# Substitutions in a nanobody modelled against an FMN-binding protein

The target was an FMN-binding domain-containing protein from Actinomycetes.

Target sequence (possibly a single domain): MTGDAVSTRYGDVQVQITVAGGKVTAATVTEVPWSDHKDQEINSRAVPILNDEAVSAQSSSIDMVSGATFTSEGYIQSLQSALDQAGL

Starting nanobody, numbered sequentially along the chain: QVQLVESGGGLVQAGGSLRLSCAASGNNFIILAMGWYRQTPGSQRELVATIFAENGRFAGNTNYVDSVKGRFTISGDNAKNTVYLQMSSLKPEDTAVYYCNLFVKDLSRRRYYDYWGQGTQVTVSS

A model of the two together, with the target as the first chain:
Amino acid sequence: MTGDAVSTRYGDVQVQITVAGGKVTAATVTEVPWSDHKDQEINSRAVPILNDEAVSAQSSSIDMVSGATFTSEGYIQSLQSALDQAGL
Amino acid sequence: QVQLVESGGGLVQAGGSLRLSCAASGNNFIILAMGWYRQTPGSQRELVATIFAENGRFAGNTNYVDSVKGRFTISGDNAKNTVYLQMSSLKPEDTAVYYCNLFVKDLSRRRYYDYWGQGTQVTVSS
């Protein structure tokens, strides 16, 4: 299931989840800001953390990543959209 | 407890190829990402390529800086906890020390950590 692409001031964030047996088994991004050195430094760390939290929490109620507020917010919204599409 | 073993650097002529490898070993961590960074004297270390893991396994989510897209490929071997950087069409401006990075969830400390390799020199002659 792929959530809606969510626009942030730095670019779009889009989350895809894998569901098996009514559980989220994996989370990944299909879109994330990556256009400059700052985006790459922030999101190379924030995305793996957010993916880990999404699977652990089994919901969009996950912690923001310090220093990555806009990415975290876009991630959470797209994740919620993906969960809604999966009926979770 | 974490060890990173880098290999594959060296001297190559412009247009040539090299393959870097970095093997991670140790316990009590979950791999979140691995990648390659490079640094020239007097500059900050810059990202080259990264591969994200899902549940501690490399799943093919790869990202590159623009200057290497189409020329470099990062890949992972889950059985060996090893990443590779296939470098093709090398240019003199690719000359740098290349560092392997391991980003983990440390289960003993319950924190996220970076580990860095010693660095390997890549020199591209014109």

All structures and changes in binding described here were computed predictions, and none was measured.

Trial 1. F52E ranked worse than the starting sequence. In the binder's CDR2, F52 had rested against S44, V47 and P48 of a target helix, whereas the glutamate variant could not be placed reliably on the target. Exchanging an aromatic ring for a charge probably removed nonpolar contact that this version of the binder depended on.

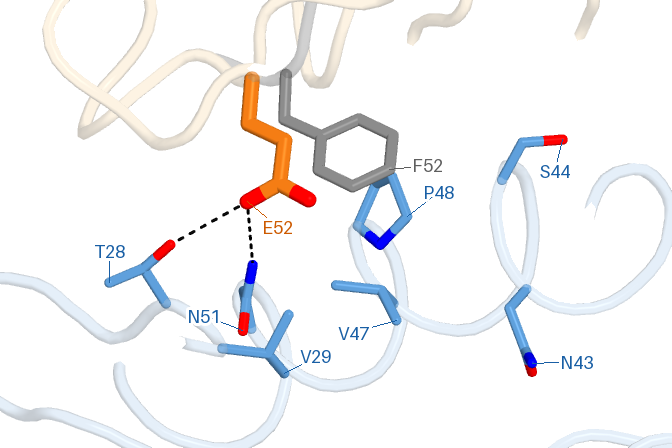
F52E near target S44, V47 and P48, with the old side chain in gray, the new one in orange and target residues in blue. Each close-up shows one of several predicted models, with close polar atoms joined by dashes; a bond that most other predictions lack is treated as absent in the text.

Trial 2. L32Y+Y112F underperformed in silico. The binder's L32, in CDR1, had contacted target P48 and D52, while Y112, in CDR3, had lain against target I49 and hydrogen-bonded to D52. No dependable binding geometry emerged for the variant. Added bulk at position 32 or the missing hydroxyl at 112 could have been responsible.

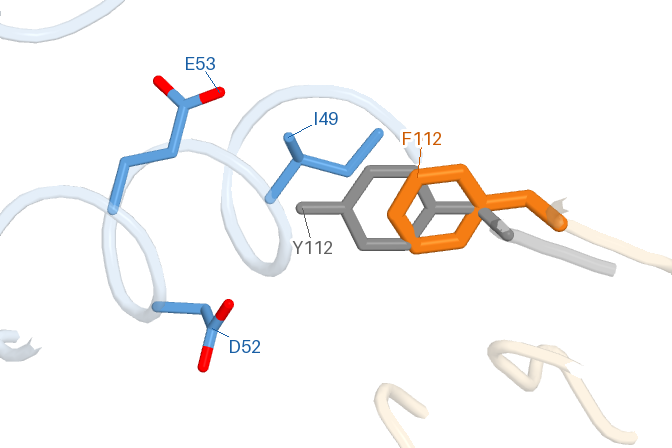
Y112F beside target I49, D52 and E53.

Trial 3. I30R+L32V was predicted to be advantageous and became the parent sequence. In CDR1, I30 had made no persistent contact, but arginine formed a salt bridge with target D52. The smaller V32 kept the leucine's contacts with target P48 and D52. Elsewhere, binder K105 lost its own salt bridge to D52, and binder Y37 its hydrogen bond to target R45. The new charge pair was a plausible source of the gain, although neither substitution was tested alone.

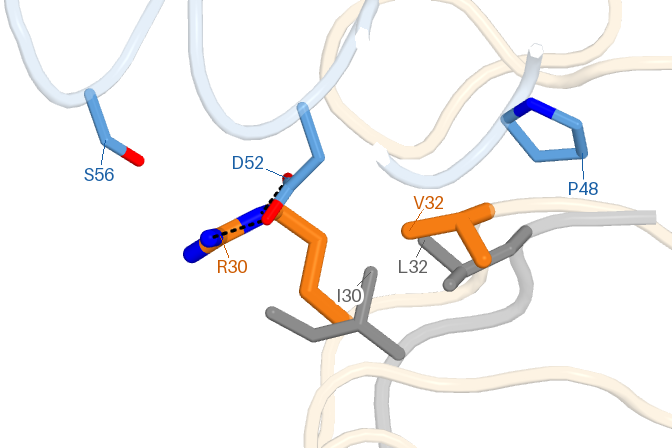
I30R and L32V with target P48, D52 and S56.

Trial 4. K105H ranked far worse than the parent sequence, and its position on the target was uncertain. By now K105, in CDR3, had only grazed target D52, so its contacts did not explain so large a loss. Its positive charge, which histidine mostly lacks, may still have mattered near the aspartate.

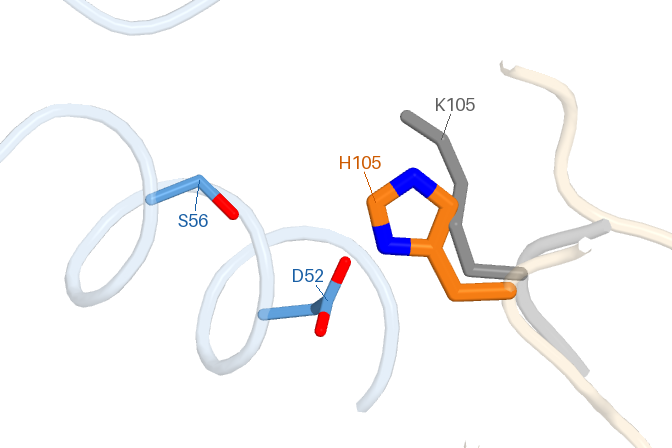
K105H, superimposed on the parent complex, near target D52 and S56.

Trial 5. R30N+Y112A was expected to hurt binding severely. Binder R30 had supplied the salt bridge to target D52, and Y112 had lain against target I49 and D52 while hydrogen-bonding to the latter. Neutral asparagine could not replace the charge, nor alanine the ring and hydroxyl, and the modelled complex was unreliable.

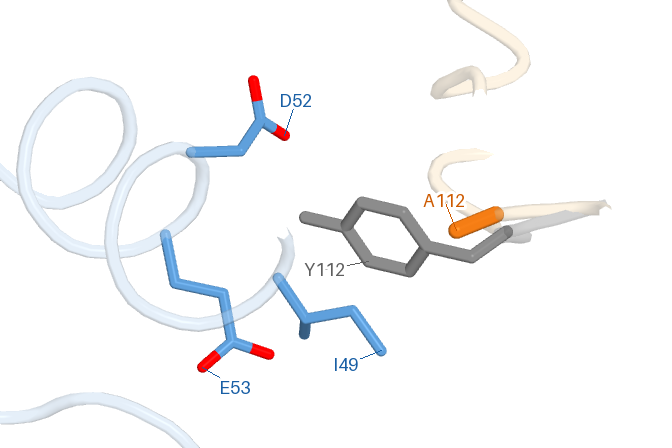
Y112A, superimposed on the parent complex, with target I49, D52 and E53.

Trial 6. Y112K alone was predicted to be highly damaging. Lysine might in principle have paired with target D52, but no well-defined complex resulted. A flexible, charged chain was apparently a poor replacement for a ring that covered target I49 and presented a hydroxyl to D52.

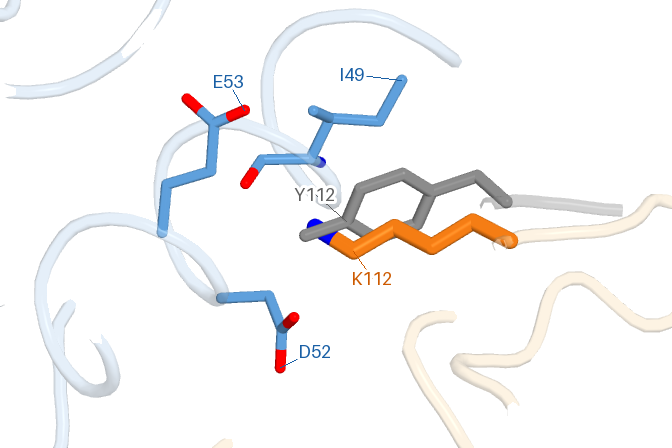
Y112K, overlaid on the parent pose, beside target I49, D52 and E53.

Trial 7. R30K+A33V+F103W underperformed by a wide margin in silico. Lysine preserved the charge that R30 had offered target D52, though not its guanidinium geometry. The other substitutions enlarged binder residues already in contact with the helix: A33 against target P48, and F103, in CDR3, against target R45, P48 and I49. Crowding was possible, but the variant's placement was too uncertain to show it.

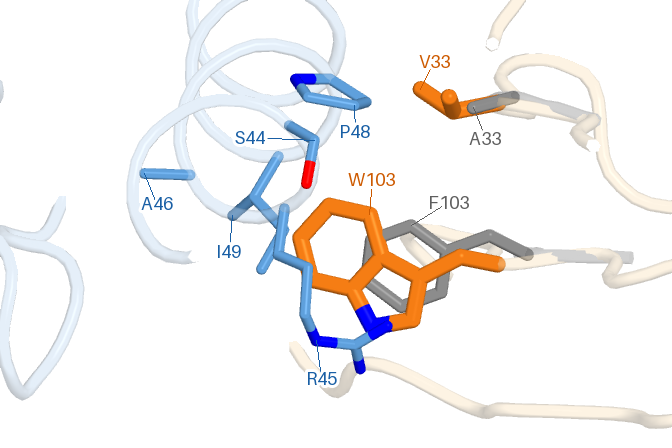
F103W and A33V, overlaid on the parent pose, near target R45, P48 and I49.

Trial 8. R30N+E54L+F103E ranked far below the parent sequence and gave no trustworthy arrangement. It removed the cationic partner of target D52 and put a carboxylate where F103 had met the nonpolar target residues P48 and I49. In CDR2, leucine also replaced E54, which had contacted A26 and T28 on a target strand and hydrogen-bonded to T28. The individual effects could not be separated.

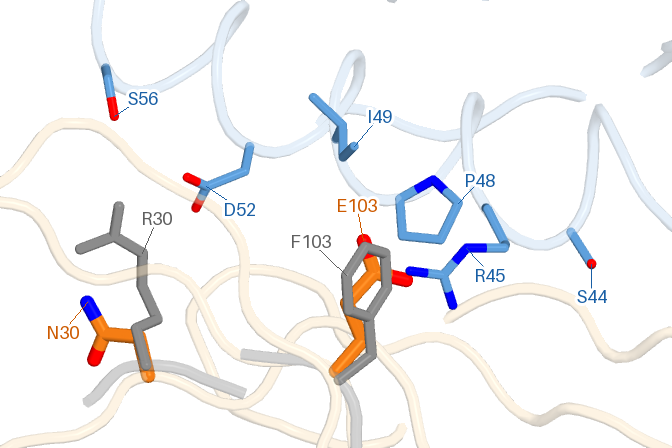
F103E and R30N, superimposed on the parent complex, with target R45, P48, I49 and D52.

Trial 9. Y112V was expected to hurt greatly, and the binder's orientation again became uncertain. Valine is hydrophobic but short, and it cannot reproduce the tyrosine's hydrogen bond to target D52. Together with Y112K, this suggested that neither charge nor nonpolar character alone sufficed beside target I49 and D52.

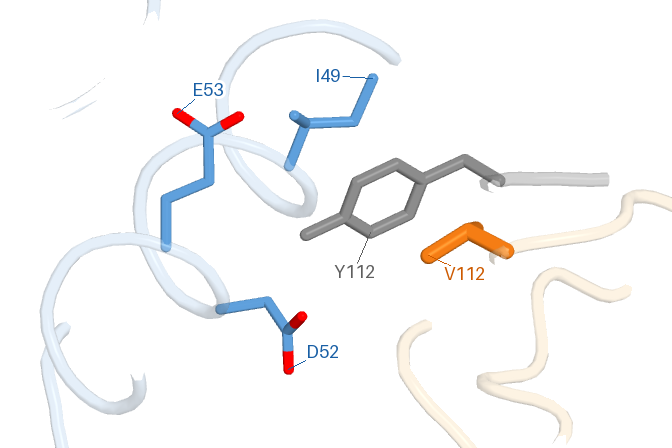
Y112V, placed on the parent pose, next to target I49, D52 and E53.

Trial 10. For F52Y+K105Y+Y112L, the prediction was severe damage. The variant added a hydroxyl to the ring facing target S44, V47 and P48, removed a positive charge near target D52, and gave up the hydrogen bond from binder Y112. No reliable complex was obtained. Positions 105 and 112 had each been sensitive alone, so little could be inferred about F52Y.

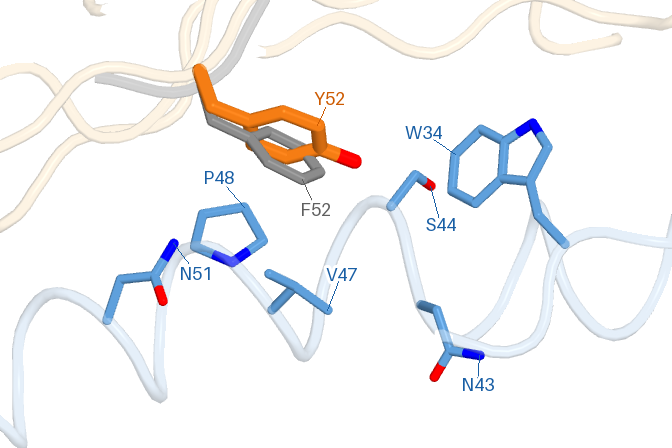
F52Y, placed on the parent pose, among target S44, V47 and P48.

Trial 11. R30A+V32T+T50I ranked much worse, with no settled placement on the target. Alanine eliminated the salt bridge to target D52, and threonine introduced polarity where V32 had met target P48 and D52. In CDR2, T50 had only brushed target W34. The lost charge was a reasonable suspect, but it was not isolated.

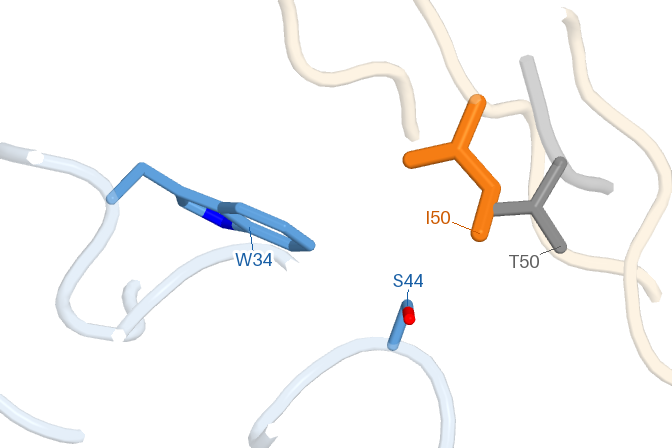
T50I near target W34 and S44.

Trial 12. V32I+Y112L strongly underperformed in silico, and its contacts could not be assigned with confidence. Isoleucine added just a methyl group facing target P48 and D52, where a leucine had once fitted. The loss of the Y112 ring and hydroxyl at target I49 and D52 therefore seemed the likelier cause.

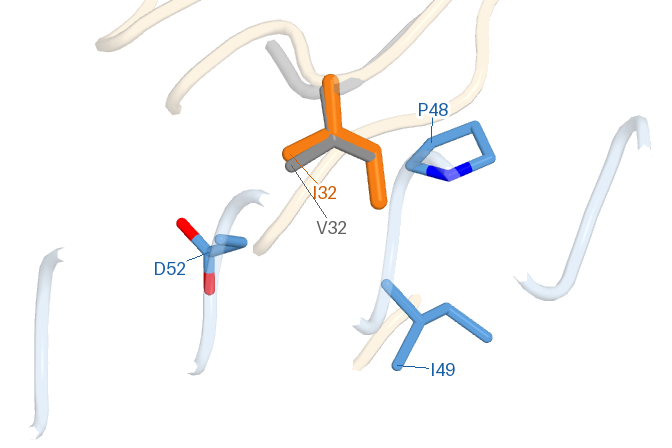
V32I beside target P48, I49 and D52.

Trial 13. V32I+F103H+Y112K was predicted to be very damaging and yielded no credible binding geometry. Alongside the slight enlargement at position 32, histidine put a smaller, more polar ring where F103 had covered target R45, P48 and I49. Y112K had caused a large loss by itself and could have accounted for this one.

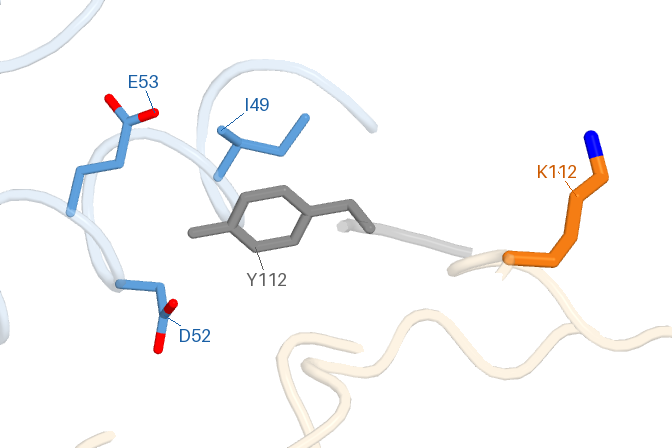
Y112K, superimposed on the parent complex, facing target I49, D52 and E53.

Trial 14. R30L+F52D+F103Y ranked far worse, leaving the interface poorly defined. Leucine could not maintain the salt bridge to target D52, aspartate replaced the ring against target S44, V47 and P48, and tyrosine added a hydroxyl near target R45, P48 and I49. Any of these could have contributed.

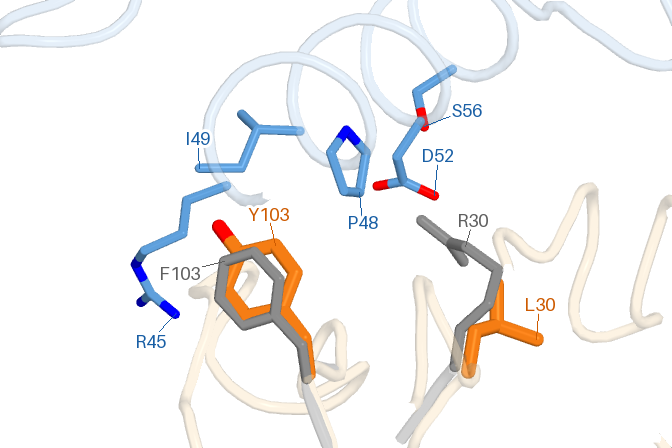
F103Y and R30L, overlaid on the parent pose, with target R45, P48, I49 and D52.

Trial 15. E54I outperformed the parent sequence in silico and replaced it. Isoleucine retained the contact with target A26 but gave up the glutamate's contact and hydrogen bond with target T28. Meanwhile, neighboring binder N55 gained a hydrogen bond to the backbone of target T25. A nonpolar side chain probably suited the alanine better and may have let CDR2 settle differently along the strand.

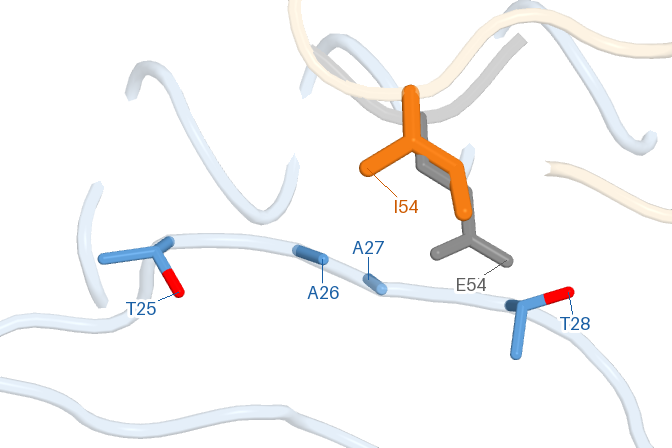
E54I alongside target T25, A26 and T28.

Trial 16. F52V+F103L+Y112F was expected to hurt substantially. V52 made only glancing contact with target P48 and N51, in place of the phenylalanine's packing against S44, V47 and P48. L103 kept target R45 and I49 but lost P48. F112 lay against target I49, D52 and E53 without the hydrogen bond to D52. Binder Y37 gained a hydrogen bond to target S44, which apparently did not offset the thinner packing and missing hydroxyl.

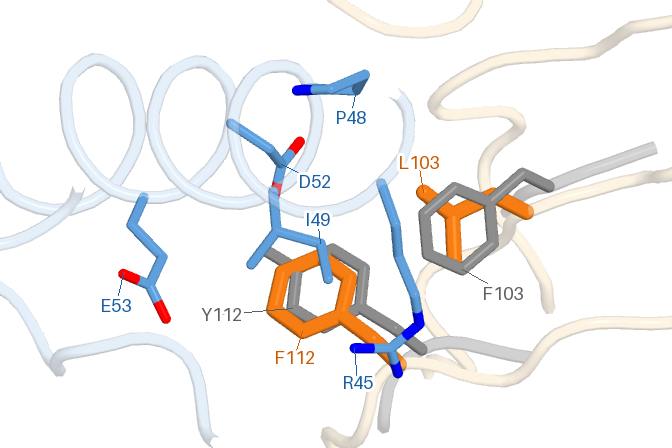
Y112F and F103L with target R45, P48, I49, D52 and E53.

Trial 17. T50N+F52E+R110G ranked better and became the parent sequence. N50 only skimmed target S44, as T50 had in the preceding design, and position 110 in CDR3 made no lasting target contact before or after. E52 traded the ring's packing for marginal contact with target V47, P48 and N51. These contacts did not explain the gain. F52E had ranked worse alone in the starting sequence, so its effect may have depended on the surrounding substitutions.

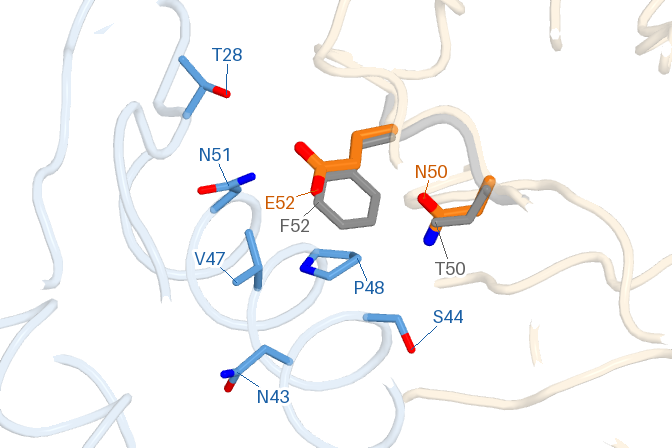
F52E and T50N near target S44, V47, P48 and N51.

Trial 18. The double reversion E52F+I54E was predicted to be damaging. F52 recovered its packing against target S44, V47 and P48, while E54 contacted target A26, as isoleucine had, without regaining the hydrogen bond to T28. The result agreed with the earlier preference for I54, although the effect at position 52 was not isolated. Restored packing had not ensured a better rank.

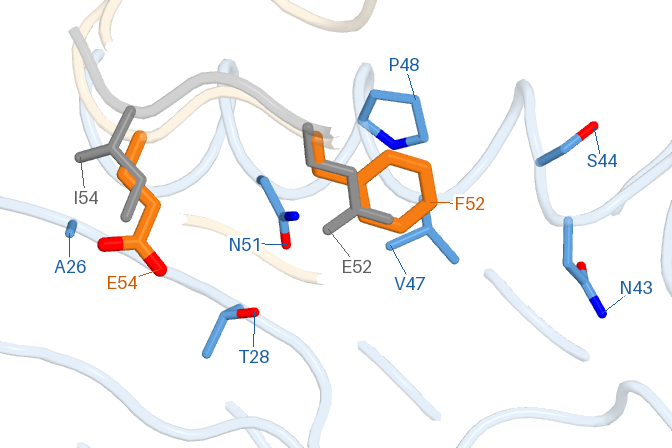
E52F and I54E with target A26, T28, S44, V47 and P48.

Trial 19. N55R+F103L was predicted to be tolerated, ranking about level with the parent sequence, which was retained. R55 preserved the hydrogen bond to the backbone of target T25 and added contact with target V55. L103 met target R45, P48 and I49, as phenylalanine had. Binder Y37 also hydrogen-bonded to target S44, binder L47 contacted the same serine, and binder E52 settled against target P48. These additions brought no net gain, but leucine appeared acceptable at position 103 in this setting.

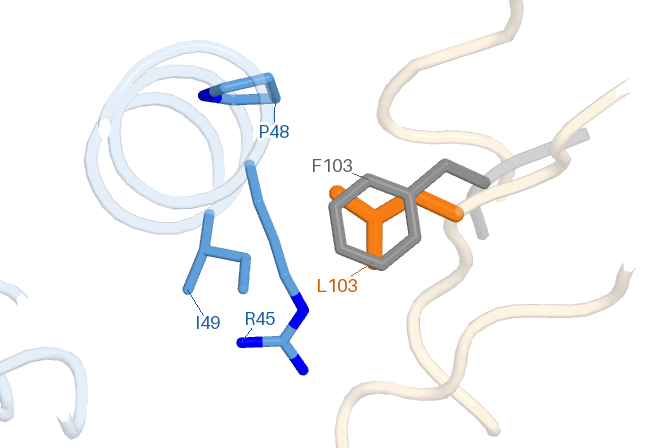
F103L against target R45, P48 and I49.

The best design overall came from trial 17 and carried I30R+L32V+T50N+F52E+E54I+R110G. It ranked far better than the starting nanobody, and its interface was predicted with confidence.

Final sequence: QVQLVESGGGLVQAGGSLRLSCAASGNNFRIVAMGWYRQTPGSQRELVANIEAINGRFAGNTNYVDSVKGRFTISGDNAKNTVYLQMSSLKPEDTAVYYCNLFVKDLSRGRYYDYWGQGTQVTVSS

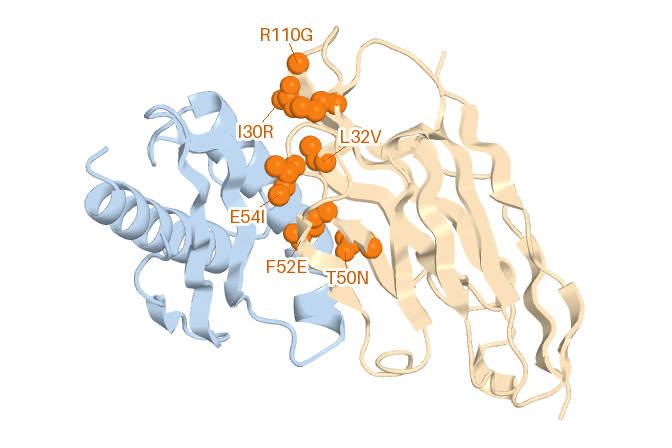
The whole final complex, with the target in pale blue, the binder in pale orange and side chains that differ from the start as orange spheres.

The predictions favored a binder that covered the target's nonpolar helical patch at P48 and I49 and satisfied the charges on either side. Target D52 was best served by an arginine at binder position 30 and a tyrosine at 112, whose ring also covered I49. Target R45 paired with binder D114. Between these charges, the small binder residues V32 and A33 met P48, and a hydrophobic side chain at 103, phenylalanine or in one setting leucine, spanned R45, P48 and I49.

At the target strand, the predictions favored isoleucine over glutamate at binder position 54, next to A26, with binder N55 and N61 hydrogen-bonding to the backbone of T25 and V29. The framework completed the interface: binder L47, N63 and the Y64 backbone engaged target W34, while binder E46 and V65 met target H37 and Q40. These framework residues were never varied, so their preferences remained unknown. A ring at binder position 52 was dispensable in the final context.

The predictions most clearly disfavored replacing binder Y112 with lysine or valine, or K105 with histidine. Every variant that replaced R30, or put a larger or more polar residue at 103, also ranked far worse, although those substitutions were only tested in combination with others.